# Nanobody edits against an HTH hxlR-type domain-containing protein

Target, an HTH hxlR-type domain-containing protein from Bacteroidota: MKTTISCPLHYTMSLIGTKWKPLVLFHLLDGPLRSGVLQKKVPEISNKMFTQTVRELEKDGLVARKVYPVVPPKVEYKLTSRGLSLKDILKGLDQWGENDLKQ

Starting nanobody (VHH), numbered sequentially along its chain: QVQLQESGGGLVQAGGSLRLSCTYSGQTELIDGLGWFRQAPGKERETVATIRTITDSTQYADAVKGRFTISRDNAKDTVYLEMNSLKPEDTAVYYCASSTSTLFSFNPDNWGQGTQVTVSS

In silico complex, binder last:
Amino acid sequence: MKTTISCPLHYTMSLIGTKWKPLVLFHLLDGPLRSGVLQKKVPEISNKMFTQTVRELEKDGLVARKVYPVVPPKVEYKLTSRGLSLKDILKGLDQWGENDLKQ
Amino acid sequence: QVQLQESGGGLVQAGGSLRLSCTYSGQTELIDGLGWFRQAPGKERETVATIRTITDSTQYADAVKGRFTISRDNAKDTVYLEMNSLKPEDTAVYYCASSTSTLFSFNPDNWGQGTQVTVSS
């Protein structure tokens, strides 16, 4: 896939640089979540955008999907080791936002 | 539904210390924040301290800063309030609460039954 990468930050943004991806990743930092619970933690995301977001994160190896063979089917998402390596970055973004909102 | 149960309240002399505990259960994956609130007789319930579950970021009411510490132990599904240098004005029923909010507006969805803290002069 040809993408003109100008610097390592550009590469990072090619993986997580949408509105929804960092939010989904952030809410998985404490462990796996049921699909419906994860979607609820990202208010205003549509079903279509949620599905697309988790699919792209899975394709890029940041999120893993687990389907439990129960009735009704139970779907969970979790961070992979690669996804978890973003922990300090995601928490840093959140902390910056928290501090800025206080001003 | 989230269930919350406080413990550790009691009678303590001014200047003393007390540790409150709150165990949470049920749909705990919905929790984004936990907090302690208090209500003295004849007064409105007020925020004491809050903690966000993912980041452990904390906030404190001005009246308790430097004296109280909120913390949690995720392995035990428990949130704590360490209260030091207690004053008679800290006398209140202390409530544990949980929230599904991801922003600074801590809007409790669930409440515990409360535990009495009495600080004698």

All structures and effects on binding described here were computed, not measured.

## Positions across the three CDRs

Step 1 was P108→A, at a CDR3 proline that had no stable contact with the target. Predicted affinity was about the same, and the starting design remained the running best. The alanine made no lasting contact either, although the backbone of binder I31 gained a hydrogen bond to target K41. The proline's rigid ring was apparently dispensable.

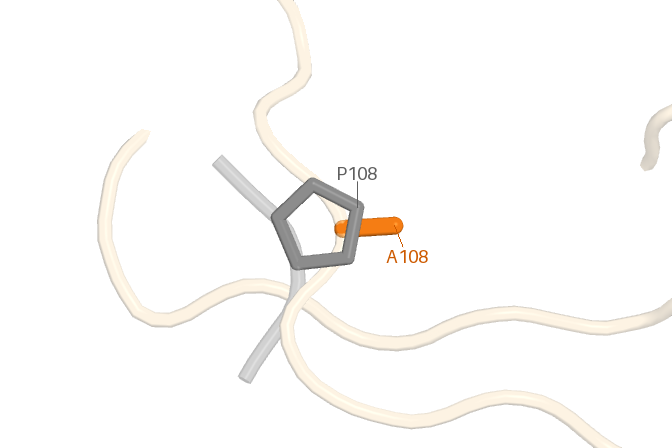
Close-up of P108→A, with the old side chain gray and the new one orange; target residues, blue in these views, are too distant to be drawn here. Each close-up shows one of several predicted models, with close polar atoms joined by dashes; the discussion ignores those that don't recur across predictions.

Step 2, R52→A, removed a CDR2 arginine that formed salt bridges with target D94 and E98. The edit was expected to weaken the complex greatly and was dropped. The variant could not be placed reliably on the target. Alanine has neither the charge nor the reach to pair with these carboxylates, which suggested that the pairing anchored the nanobody.

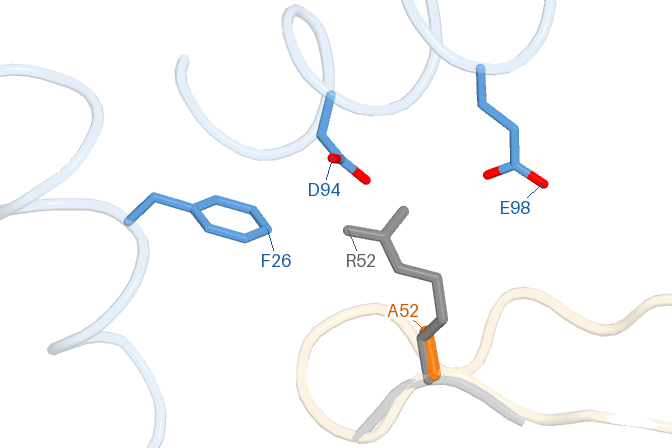
Close-up of R52→A with target F26, D94 and E98.

Step 3 made G33→A in CDR1, where the glycine had no persistent target contact. The variant was predicted to associate more readily and became the running best. A33 also stayed off the target, while binder E29 gained packing against target L33 and framework R72 lost its salt bridge to target D30. Alanine allows fewer backbone conformations than glycine, so it may have steadied the loop.

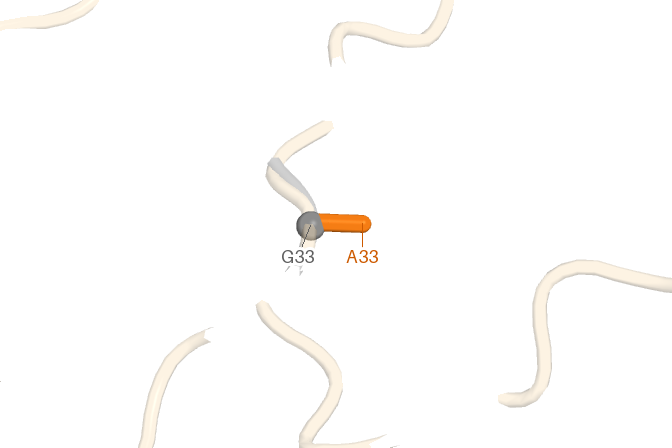
Close-up of G33→A, with no target residue near enough to be drawn.

## CDR2 opposite target D94 and E98

Step 4 introduced R52→K at the arginine bridging target D94 and E98. Predicted affinity fell sharply, and arginine was kept. The lysine still formed both salt bridges, binder Q59 gained a hydrogen bond to target E98, and binder E29 lost its packing on target L33. These contacts did not readily explain so large a loss. Arginine's broad, flat guanidinium group may engage two carboxylates with better geometry than lysine's single amino group.

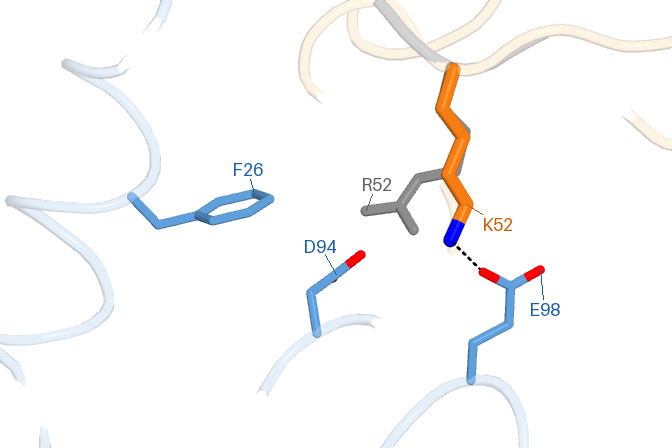
Close-up of R52→K with target F26, D94 and E98.

In step 5, R52→V placed a branched hydrocarbon at the same salt-bridging position. The complex was expected to be much weaker, and the edit was set aside. No dependable binding arrangement emerged. Like alanine, valine would leave the two target acids without their partner.

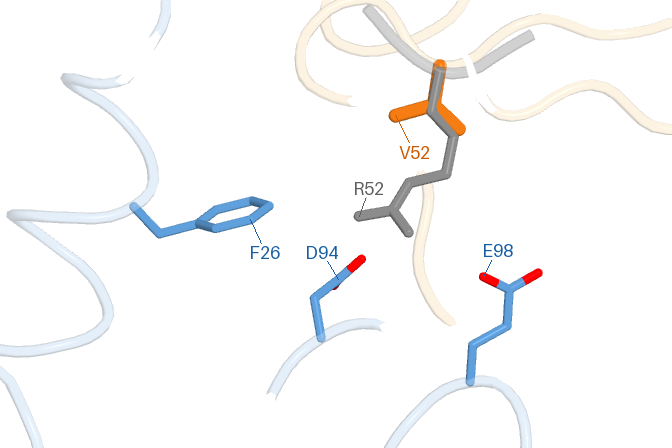
Close-up of R52→V with target F26, D94 and E98.

Step 6, S57→W, replaced a CDR2 serine that hydrogen-bonded to target E98. The variant was predicted to associate far less readily than the running best and was discarded. Its position on the target was uncertain. The indole ring was probably too bulky for a site where a small hydroxyl had lain against the target helix.

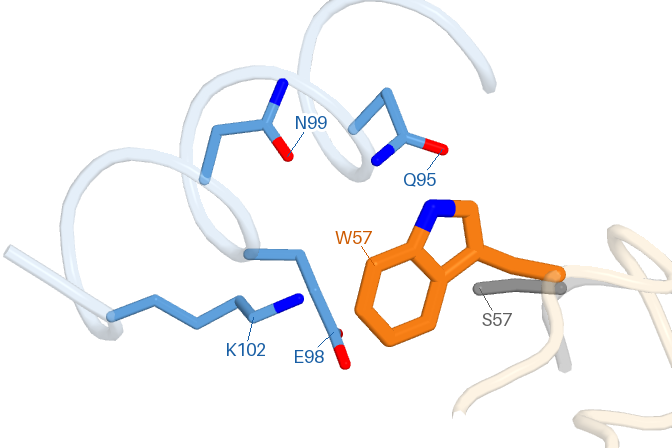
Close-up of S57→W with target Q95, E98, N99 and K102.

## Loops facing target K41, F26 and the E98 helix

Step 7 made D32→Q in CDR1, where the aspartate formed a salt bridge with target K41. Predicted affinity was roughly maintained, and the edit was not adopted. The glutamine only grazed target H27 and K41. Binder L30 shifted its packing from target V37 to K40, and binder R72 regained its salt bridge to target D30. Either the charge at position 32 contributed little, or these adjustments offset its loss.

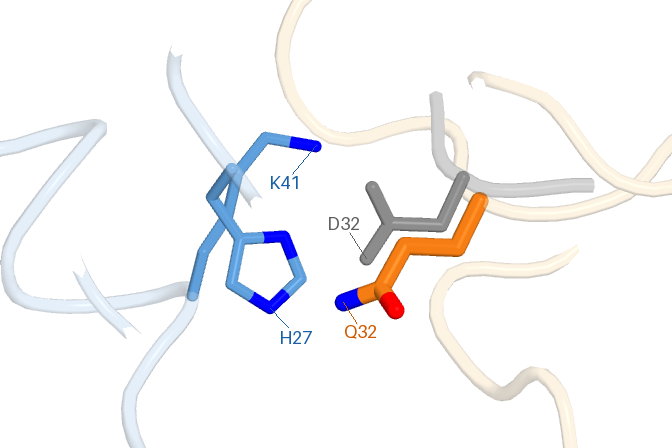
Close-up of D32→Q with target H27 and K41.

Step 8 was T55→N, at a CDR2 threonine that packed against target F26. The edit was expected to weaken the complex severely, so threonine stayed. The variant had no well-defined placement on the target. Asparagine is similar in size but lacks threonine's methyl group and β-branch, and its polar amide was probably a poorer neighbour for the aromatic ring.

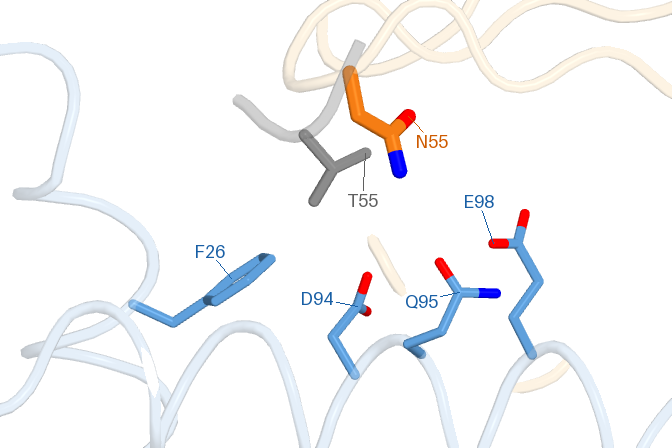
Close-up of T55→N with target F26, D94, Q95 and E98.

Step 9, F104→Y, added a hydroxyl to the CDR3 ring that rested on target L101. The variant was predicted to associate more readily and became the running best, with A33 retained. The tyrosine packed against both target L101 and E98, and binder T102 gained packing on target K41. Tyrosine plausibly suited this boundary between nonpolar and charged surface, offering a ring to the leucine and a polar tip to the glutamate.

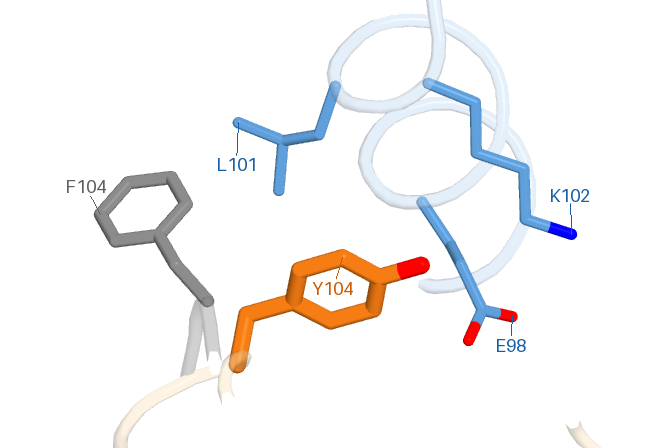
Close-up of F104→Y with target E98, L101 and K102.

In step 10, S57→R put a positive charge in place of the serine that hydrogen-bonded to target E98. Predicted affinity worsened, and the edit was dropped. R57 formed a salt bridge with target E98, hydrogen-bonded to target Q95 and packed on both. Binder R52, however, lost its salt bridges to D94 and E98. The longer side chain appeared to gain its contacts by displacing more valuable ones.

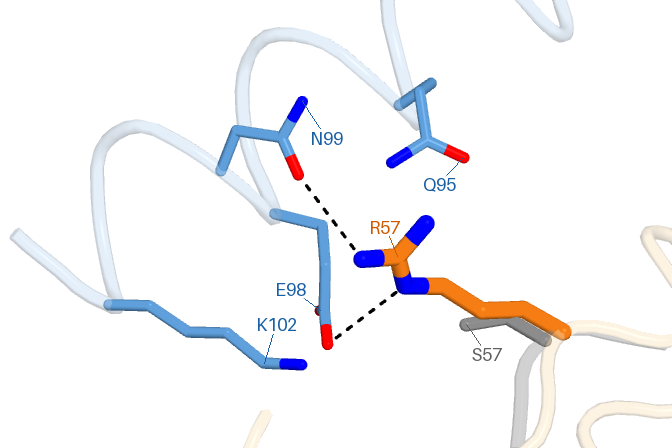
Close-up of S57→R with target Q95, E98, N99 and K102.

Step 11, D32→N, neutralized the CDR1 aspartate paired with target K41 while preserving its shape. The edit was expected to strengthen the complex and joined A33 and Y104 in the running best. N32 hydrogen-bonded to K41, and the backbone of binder I31 did so too. Binder I54 gained packing and a backbone hydrogen bond with target D30. Asparagine may have kept the short reach that glutamine lacked while shedding a charge that is costly to bury.

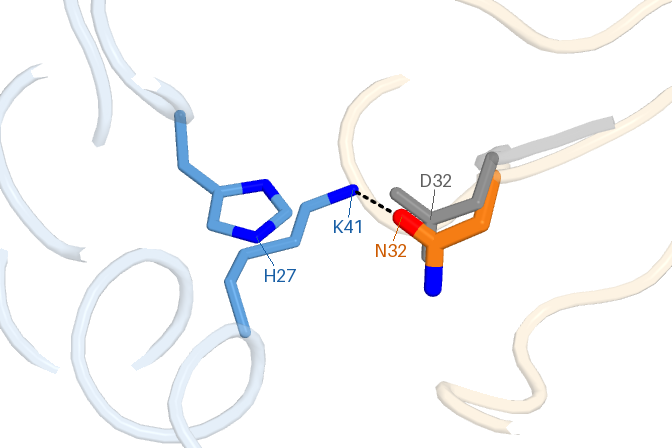
Close-up of D32→N with target H27 and K41.

## Along CDR3

Step 12 made T102→P, at a threonine lying against target K41 and P43. The variant was predicted to associate about as readily as the running best and was not carried forward. Proline packed against the same two residues. This contact seemed to call for a compact side chain, with no need for the hydroxyl.

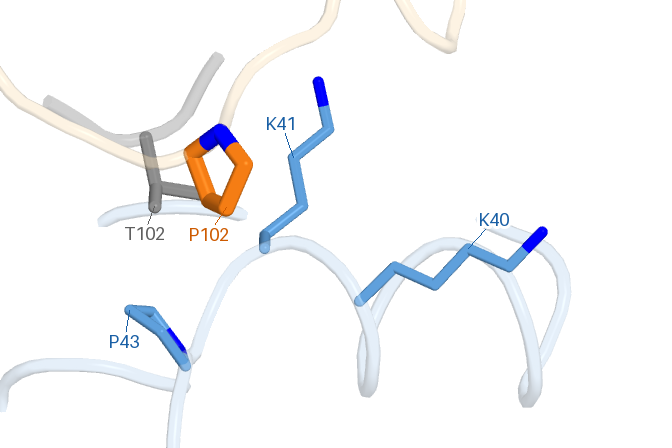
Close-up of T102→P with target K40, K41 and P43.

Step 13 was N107→K, at an asparagine without a stable target contact. Predicted affinity was essentially unchanged, and asparagine stayed. The lysine found no lasting partner on the target, so its charge presumably remained in solvent.

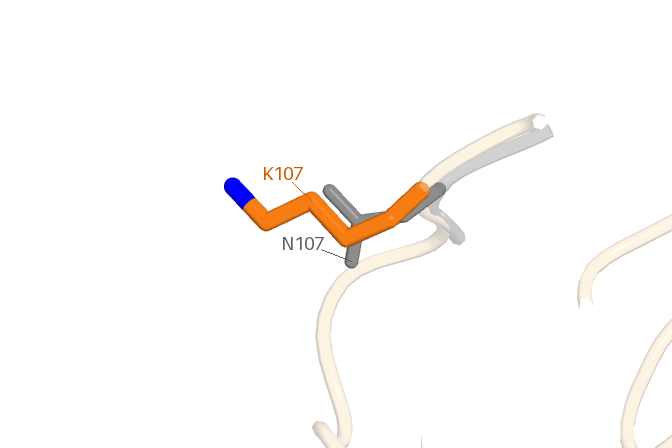
Close-up of N107→K, with no target residue near enough to be drawn.

Step 14, S105→R, altered a serine that followed binder Y104 but did not itself hold onto the target. The edit was expected to leave the complex much as it was and was not kept. Despite its length, the arginine made no persistent contact. A neighbour of an interface residue can point away from the target, as this one probably did.

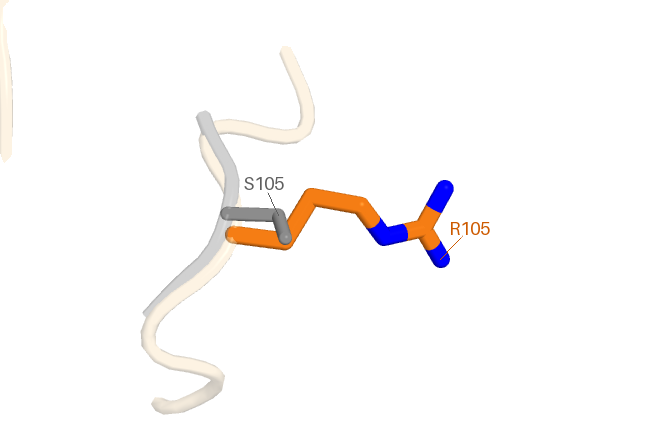
Close-up of S105→R, with no target residue near enough to be drawn.

## CDR2 and CDR1 beside target E98 and K41

Step 15 introduced R52→F at the arginine paired with target D94 and E98. The variant was predicted to associate far less readily than the running best and was discarded. No reliable bound arrangement was found. Phenylalanine is large and planar but has no charge or hydrogen-bond donors, so bulk alone did not appear to substitute for arginine.

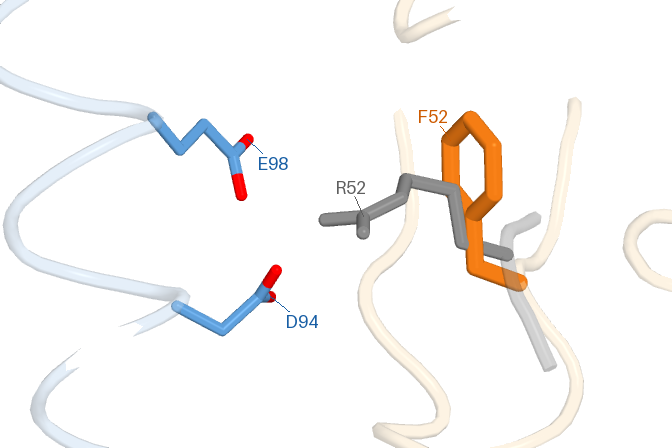
Close-up of R52→F with target D94 and E98.

In step 16, S57→N exchanged the hydroxyl bonded to target E98 for an amide. Predicted affinity declined, and serine was retained. The asparagine kept a hydrogen bond to E98 and also packed against it, so the contacts did not account for the decline. Even a modest increase in size may have strained the fit.

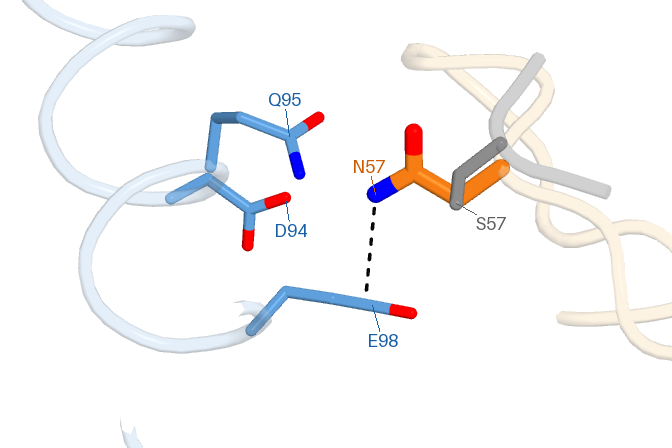
Close-up of S57→N with target D94, Q95 and E98.

Step 17 was I31→L in CDR1, where the isoleucine hydrogen-bonded to target K41 through its backbone. The complex was expected to be about equally strong, and the edit was not adopted. Leucine made the same bond. Because the interaction used main-chain atoms, moving the side chain's branch point probably mattered little.

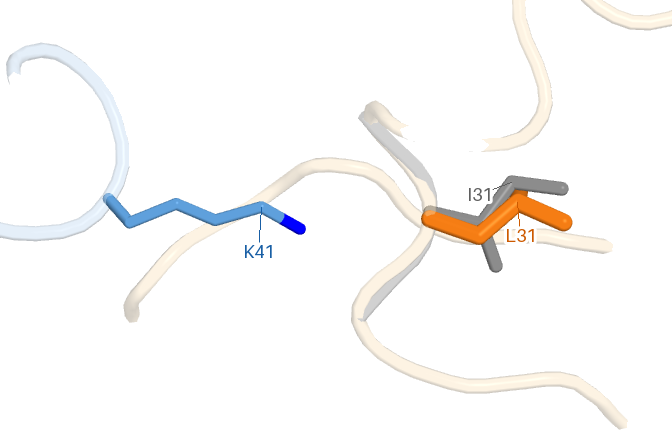
Close-up of I31→L with target K41.

Step 18, S57→K, placed a flexible cation at the serine bonded to target E98. The variant was predicted to associate less readily than the running best and was set aside. K57 packed against E98 and formed a salt bridge with it, but binder Y104 lost its hydrogen bond to E98 and its packing on target L101. Every replacement tried at position 57 was larger than serine, and crowding around E98 offered a plausible common explanation.

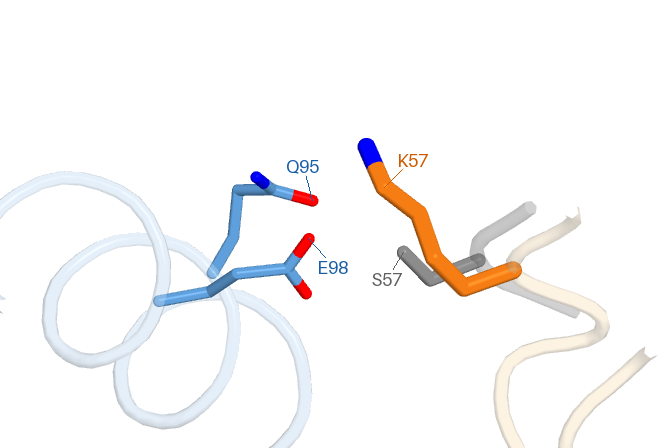
Close-up of S57→K with target Q95 and E98.

## The assembled interface

The best design overall carried D32→N + G33→A + F104→Y. It was predicted to bind far better than the starting nanobody, and its interface was modelled with confidence.

Final sequence: QVQLQESGGGLVQAGGSLRLSCTYSGQTELINALGWFRQAPGKERETVATIRTITDSTQYADAVKGRFTISRDNAKDTVYLEMNSLKPEDTAVYYCASSTSTLYSFNPDNWGQGTQVTVSS

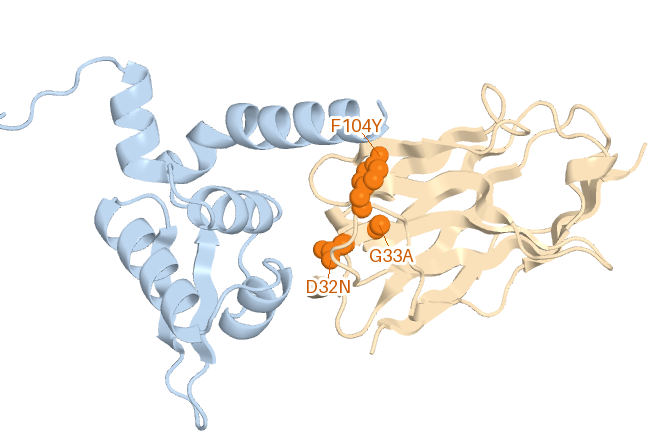
The whole final complex, with the target pale blue, the binder pale orange and the side chains that differ from the start shown as orange spheres.

## What this target wants from a binder

The predictions favored a precisely fitted CDR2. Binder position 52 needed arginine opposite target D94 and E98, as lysine and three nonpolar replacements all fared far worse. Position 55 favored threonine over asparagine against target F26, and position 57 favored a small hydroxyl beside target E98. Binder I54 packed on target F26, H27, L29 and D30, with backbone bonds to D30 and K91, while framework R72 paired with target D30. Neither binder residue was varied, so their importance was inferred only from contacts.

In CDR1, the predictions favored a short neutral amide at position 32 and alanine over glycine at 33. Target K41 was held by hydrogen bonds from binder N32 and the backbones of E29 and I31, while binder E29 and L30 covered target V37. In CDR3, tyrosine was preferred at 104, packing on target L101 and hydrogen-bonding to target E98. Either threonine or proline served at 102, against target K41 and P43.

The edits to avoid, on these predictions, were replacing binder R52, putting an amide at 55 and enlarging the side chain at 57, even to add a salt bridge. Extra positive charge at 105 or 107, away from the target, brought no predicted benefit.